Side-chain changes in a minibinder against a bAvd-like domain-containing protein

A tyrosine at the end of a helix marks one edge of the binding site on the target, a bacterial bAvd-like domain-containing protein. The binder is a 64-residue minibinder with three helices. All structures and binding effects described here are computed, and none is measured.

Target sequence: MEELPIIQKTYDLIQWYIPLLNKLPRDHKMALGSRIVDGLYDLLESLIIARYSSNKLELLRSLNPKISVLRYQTRLLLDFKLFSSQRYEYAVKLIDIIGSDLGGWIAQQKDSFPKKIH

Starting binder sequence: SQTDADLRLRAQAIVANNGRHGFPPERQRQAEAHAERSAGMLDPEYRPRFREFVKEAVEAKLAQ

Computed backbone of the complex, before any changes:
Amino acid sequence: MEELPIIQKTYDLIQWYIPLLNKLPRDHKMALGSRIVDGLYDLLESLIIARYSSNKLELLRSLNPKISVLRYQTRLLLDFKLFSSQRYEYAVKLIDIIGSDLGGWIAQQKDSFPKKIH
Amino acid sequence: SQTDADLRLRAQAIVANNGRHGFPPERQRQAEAHAERSAGMLDPEYRPRFREFVKEAVEAKLAQ
């Protein structure tokens, strides 16, 4: 039975993305790069919390704007010529897949009745 | 177990992020405070095991 591939996909995104962010020129690495790294780790943490929390629907919904922020920050890497078009398109593809999986998880929670807040 | 793997991964991610620019006592304290806030968001039955993995991740980071 399929579990939650969104966690694995987010982990895989982190493993691909963070080494590239660590190679940015220092000014960008310490500013935009650092914000993206924080956002990636926060996303992974929040998804794991949601798996082990009785009231997950509100938490899951709060992740939509965080994914949107990550997508815009990734666009800034392209606009600042820090990512090639190919890297940008790949990163956005992965982010959009994670966003789609999140939407599916939210829909699943609505269909199964929300669990009470702990 | 899958639960252990998930909780360990979360603990490792907290420590890795807080320690990505070095792990002096201040950053260790920040990682531990972050981990404790994170523990409070889990259902209670998962908290003790998660705290064990935080200790494990902190010890591994200090050994680097």

That tyrosine, target Tyr52, initially meets binder Thr3, Asp6, Asp43 and Tyr46. The binder's first helix lies along target Tyr41, Leu44, Glu45, Ile48 and Ile49, and the following loop reaches target Ser34 and Asp38. Each step mutates the current lead, the best design so far, beginning with the starting binder.

Computationally, the binder carrying Y46T binds far less favorably than the current lead. Binder Tyr46, in the third helix, rests against target Tyr52, whereas the threonine variant cannot be placed reliably on the target. A small, polar, beta-branched residue may support this helix poorly.

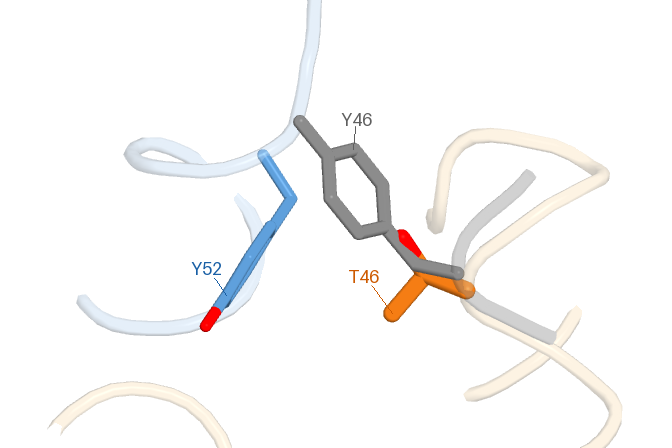
Y46T beside target Tyr52, with the old side chain in gray, the new one in orange and target residues in blue. Throughout, dashed lines are the polar contacts of just the one model drawn; the discussion ignores those that don't recur across predictions.

The predicted interaction between the target and the R20P variant suffers. Binder Arg20, in the loop after the first helix, hydrogen-bonds to target Ser34, touches Val37 and forms a salt bridge with Asp38. The variant has no dependable binding arrangement, plausibly because proline lacks arginine's reach and polar groups.

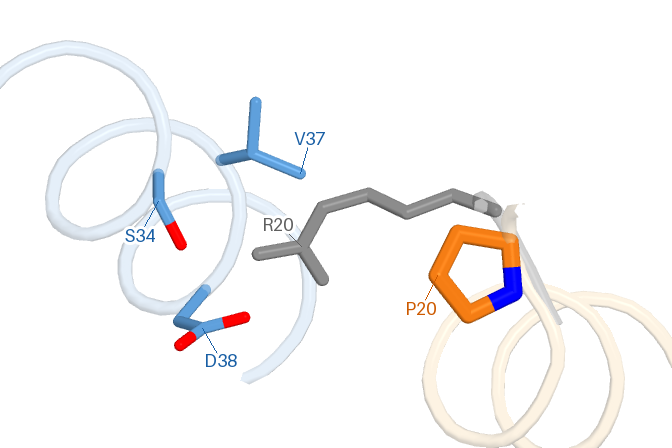
R20P with target Ser34, Val37 and Asp38.

The next mutation, D43E, is predicted to be strongly destabilizing for binding. Binder Asp43, in the loop before the third helix, makes a backbone-to-backbone hydrogen bond with target Tyr52, lies against Ser53 and hydrogen-bonds to Ser54. Glutamate keeps the charge, yet leaves the binder's position uncertain, suggesting that local geometry matters in this design.

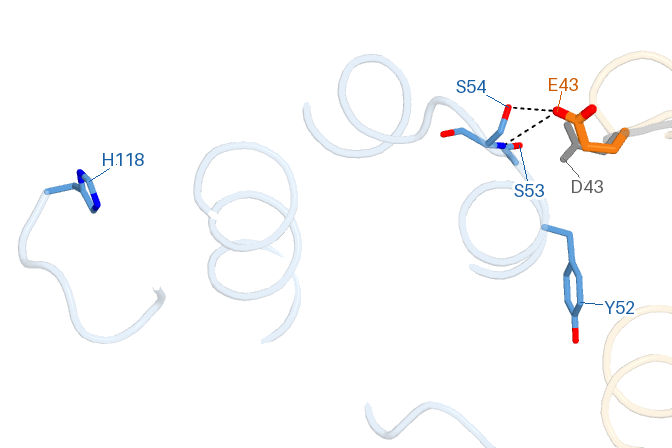
D43E with target Tyr52, Ser53 and Ser54.

The computed effect of Q2R on binding is about neutral, and the mutation is not kept. Binder Gln2, at the start of the first helix, only grazes target Arg51 and Tyr52. Arginine puts a like charge near target Arg51, which a flexible chain end may accommodate.

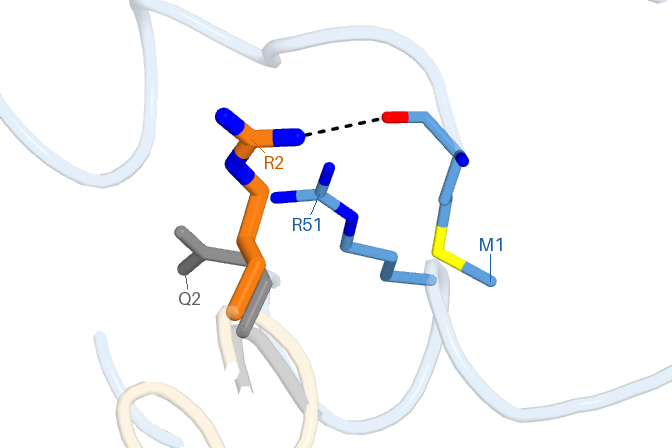
Q2R with target Met1 and Arg51.

As far as predicted binding goes, R20M is detrimental. Methionine still touches target Ser34 and Val37, but loses the hydrogen bond to Ser34 and the salt bridge with Asp38. Together with the proline result, this suggests that the polar tip of binder Arg20 contributes something that nonpolar contact cannot replace.

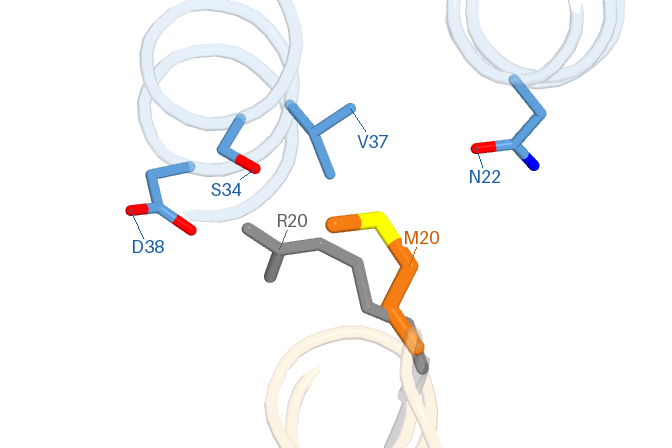
R20M with target Ser34, Val37 and Asp38.

Modelled binding with D43H worsens sharply. No reliable complex emerges, so the fate of the contacts with target Tyr52, Ser53 and Ser54 is unknown. Like glutamate, histidine may fail to reproduce the hydrogen bonding that aspartate makes with Ser54 in the current lead.

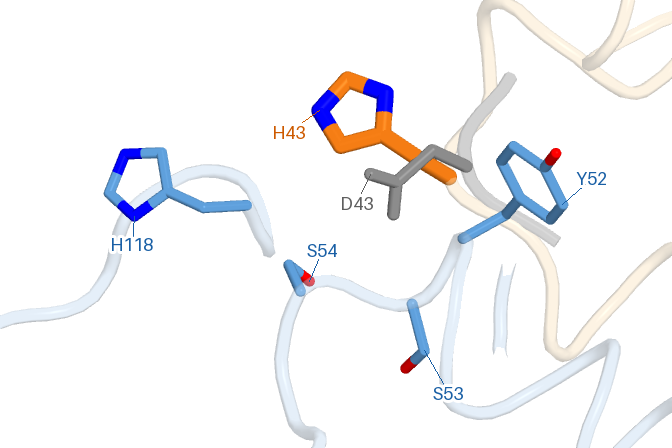
D43H with target Tyr52, Ser53 and Ser54.

Computationally, the binder carrying T3S compares unfavorably with the current lead. Both threonine and serine at this first-helix position touch target Tyr52, so no lost partner explains the result. Threonine's extra methyl group may give a closer fit against the ring.

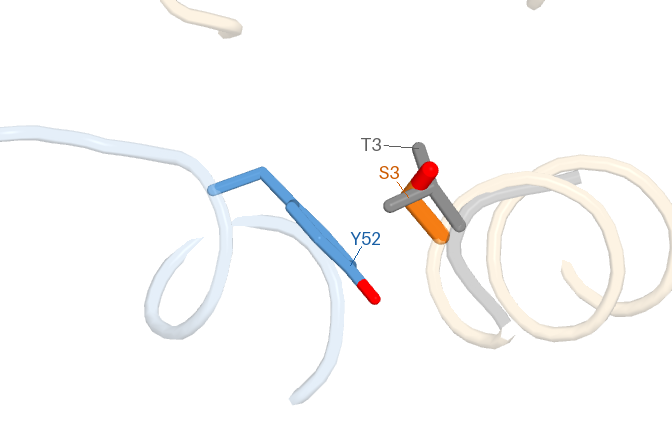
T3S with target Tyr52.

The modelled interaction between the target and the M41I variant suffers. Like binder Met41 in the second helix, isoleucine touches target Ile49, and it adds a backbone hydrogen bond to Ser53. Binder Gln2 gains contact with target Met1, Glu2 and Glu3, while binder Arg10 loses target Glu45. The branched side chain may shift the binder into a poorer fit despite the added contacts.

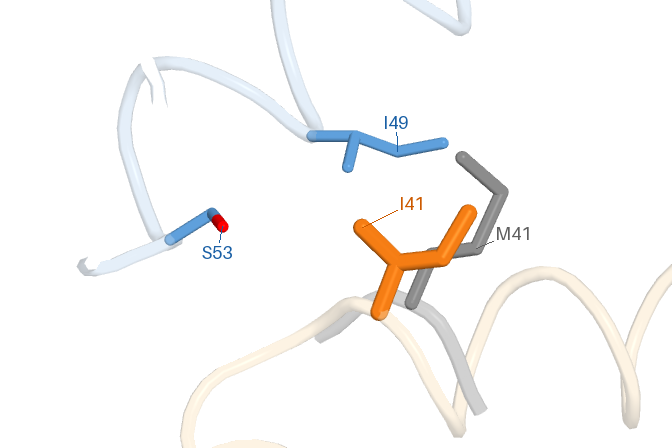
M41I with target Ile49 and Ser53.

The mutation Y46L is predicted to be stabilizing for binding, and this variant becomes the current lead. Unlike tyrosine, leucine makes no persistent contact with target Tyr52. Binder Asn17 gains contact with target Asp38, and binder His21 a hydrogen bond to target Ser34, while binder Thr3, Arg10 and Ala13 lose target Tyr52, Glu45 and Tyr41, respectively. These exchanges do not clearly explain the gain. Leucine favors helices and may support the fold better than either tyrosine or threonine.

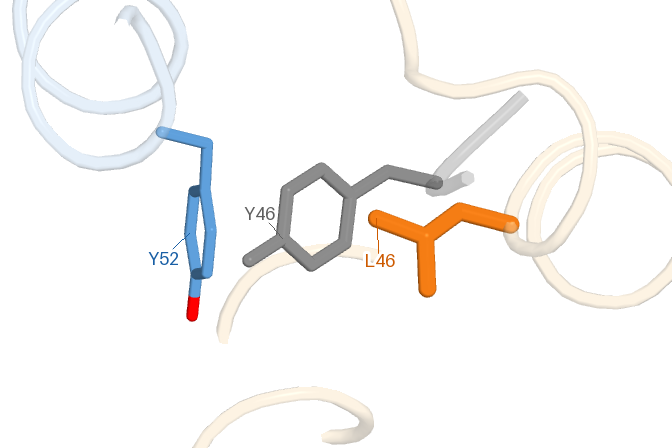
Y46L with target Tyr52.

The predicted effect of L9V on binding is strongly negative. Binder Leu9, in the first helix, nestles among target Tyr11, Leu44 and Ile48, whereas the variant has no well-defined placement. Valine is also hydrophobic, but is probably too short to fill this space.

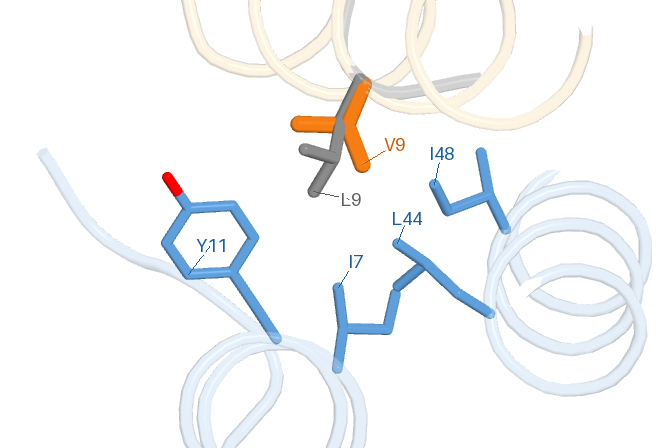
L9V, laid onto the earlier design's pose, with target Ile7, Tyr11, Leu44 and Ile48.

For modelled binding to the target, N17K is highly detrimental. Binder Asn17, late in the first helix, hydrogen-bonds to target Asp38 and lies against Tyr41. Although lysine could in principle pair with Asp38, the variant cannot be positioned with confidence. A compact amide seems to suit this spot better than a long, charged chain.

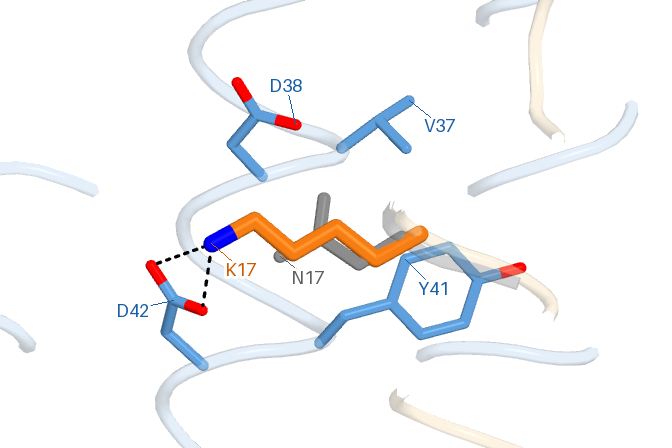
N17K with target Val37, Asp38, Tyr41 and Asp42.

Predicted binding with A13I worsens greatly. Binder Ala13, on the contact face of the first helix, touches target Leu44 in the current lead. Isoleucine yields no dependable complex, perhaps because its bulk prevents the helices from approaching closely.

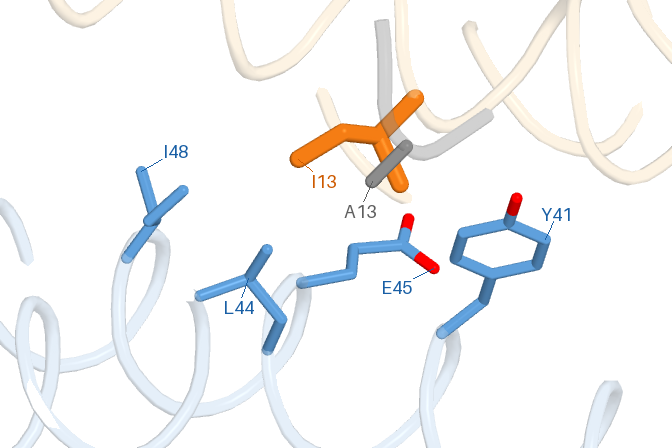
A13I with target Tyr41, Leu44, Glu45 and Ile48.

Computationally, the binder carrying M41Y binds much less favorably than the current lead. Binder Met41 leans on target Ile49, and with tyrosine the binding arrangement becomes uncertain. Taken with the isoleucine result, this suggests a preference for a flexible, unbranched side chain.

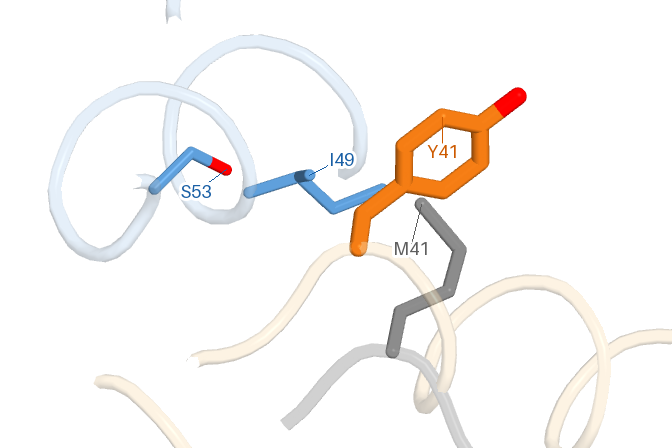
M41Y with target Ile49 and Ser53.

The predicted interaction between the target and the A5L variant suffers badly. Neither residue at this first-helix position holds a lasting target contact. Elsewhere, binder Thr3 and Leu46 gain target Tyr52, and binder Ala13 gains target Tyr41, but binder Leu9 loses target Leu44 and Ile48, and binder Arg20 loses target Val37. The harm appears indirect, possibly through a shift that unseats Leu9.

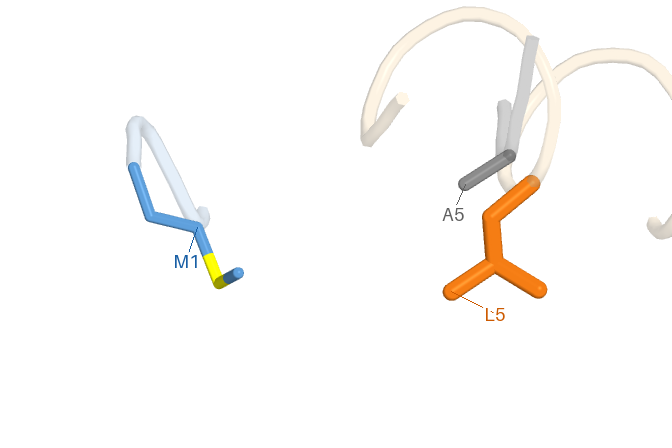
A5L with target Met1.

The mutation A16D is computed to be strongly destabilizing for binding. Binder Ala16, in the first helix, sits against target Tyr41, and the variant finds no reliable placement. Pressing a carboxylate against that ring would probably strip away water without supplying a compensating charge.

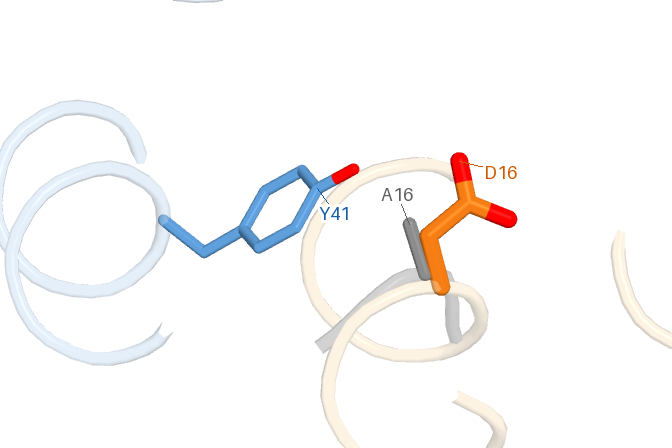
A16D with target Tyr41.

The predicted effect of R10L on binding is strongly positive, and it joins Y46L in the current lead. Binder Arg10, in the first helix, touches target Ile48 and Ile49; leucine keeps both and adds Glu45. Leucine probably covers the isoleucines without the cost of partly burying a charge. Binder Gln2, Thr3 and Ala13 also gain contact with target Glu2, Tyr52 and Tyr41, respectively. Binder Asn17 and His34 lose their respective packing against target Asp38 and Glu45, and binder His21 loses its hydrogen bond to target Ser34.

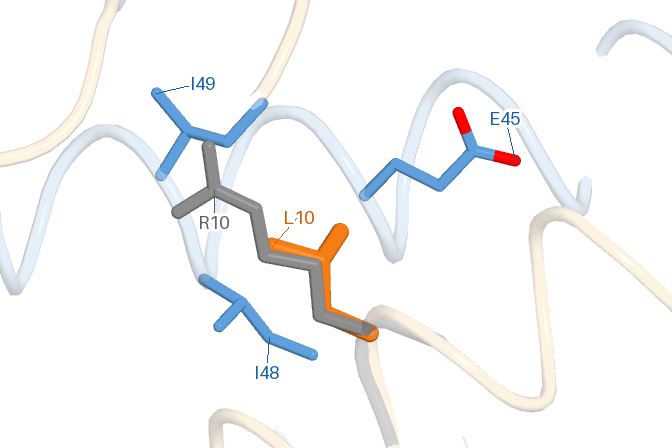
R10L with target Glu45, Ile48 and Ile49.

As far as computed binding goes, I14H is roughly neutral, and it is not carried forward. Both side chains at this first-helix position touch target Glu45. Binder Ala13 gains target Glu45 and binder Ser38 gains target Ile49, while binder His34 loses its hydrogen bond to Glu45. These changes may offset one another.

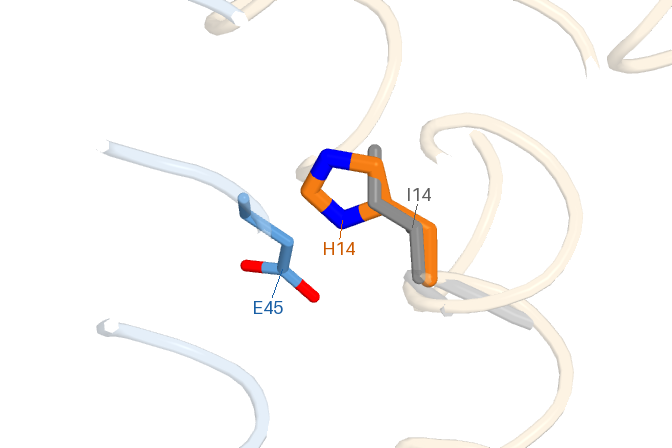
I14H with target Glu45.

Predicted binding with D43Y holds about level, and the current lead is unchanged. Tyrosine preserves the backbone hydrogen bond with target Tyr52 and lies against Tyr52, Ser53 and Ser54, which may compensate for losing aspartate's hydrogen bond to the Ser54 backbone. Glutamate and histidine were tested before Y46L and R10L, so this tolerance could reflect either tyrosine itself or the altered binder.

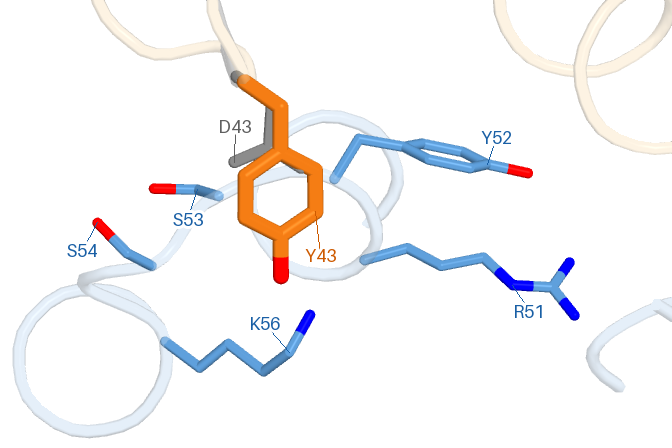
D43Y with target Arg51, Tyr52, Ser53, Ser54 and Lys56.

The best design overall carries R10L and Y46L. It is predicted to bind far better than the starting binder, and its interface is modelled with confidence.

Final binder sequence: SQTDADLRLLAQAIVANNGRHGFPPERQRQAEAHAERSAGMLDPELRPRFREFVKEAVEAKLAQ

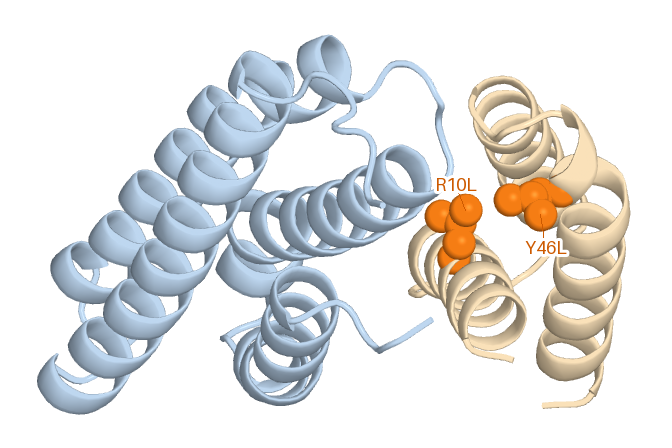
The final complex, with the target in pale blue, the binder in pale orange and the R10L and Y46L side chains as orange spheres.

The predictions favor a first helix with a closely fitted hydrophobic face. Binder Leu9 reaches target Tyr11, Leu44 and Ile48, binder Leu10 covers target Ile48 and Ile49, and the binder's small Ala13 and Ala16 leave room for target Tyr41. From the other helices, flexible binder Met41 meets target Ile49 and Leu59, and binder Leu46 touches target Tyr52 in the final model, although its benefit first appears without that contact.

Around this face, the favored design keeps polar contacts. At one end, binder Asn17 hydrogen-bonds to target Asp38, and binder Arg20 to target Ser34. At the other, binder Asp6 pairs with target Arg51 and joins binder Thr3 and the backbone of Asp43 around target Tyr52. Binder positions 2, 14 and, in the final background, 43 each tolerate a quite different side chain.

The predictions disfavor shortening binder Leu9, trimming Thr3, adding bulk at positions 5 or 13, placing aspartate at 16 or lysine at 17, and removing the polar tip of Arg20. They also disfavor branched or aromatic replacements for Met41 and, in the starting binder, threonine at 46 and glutamate or histidine at 43.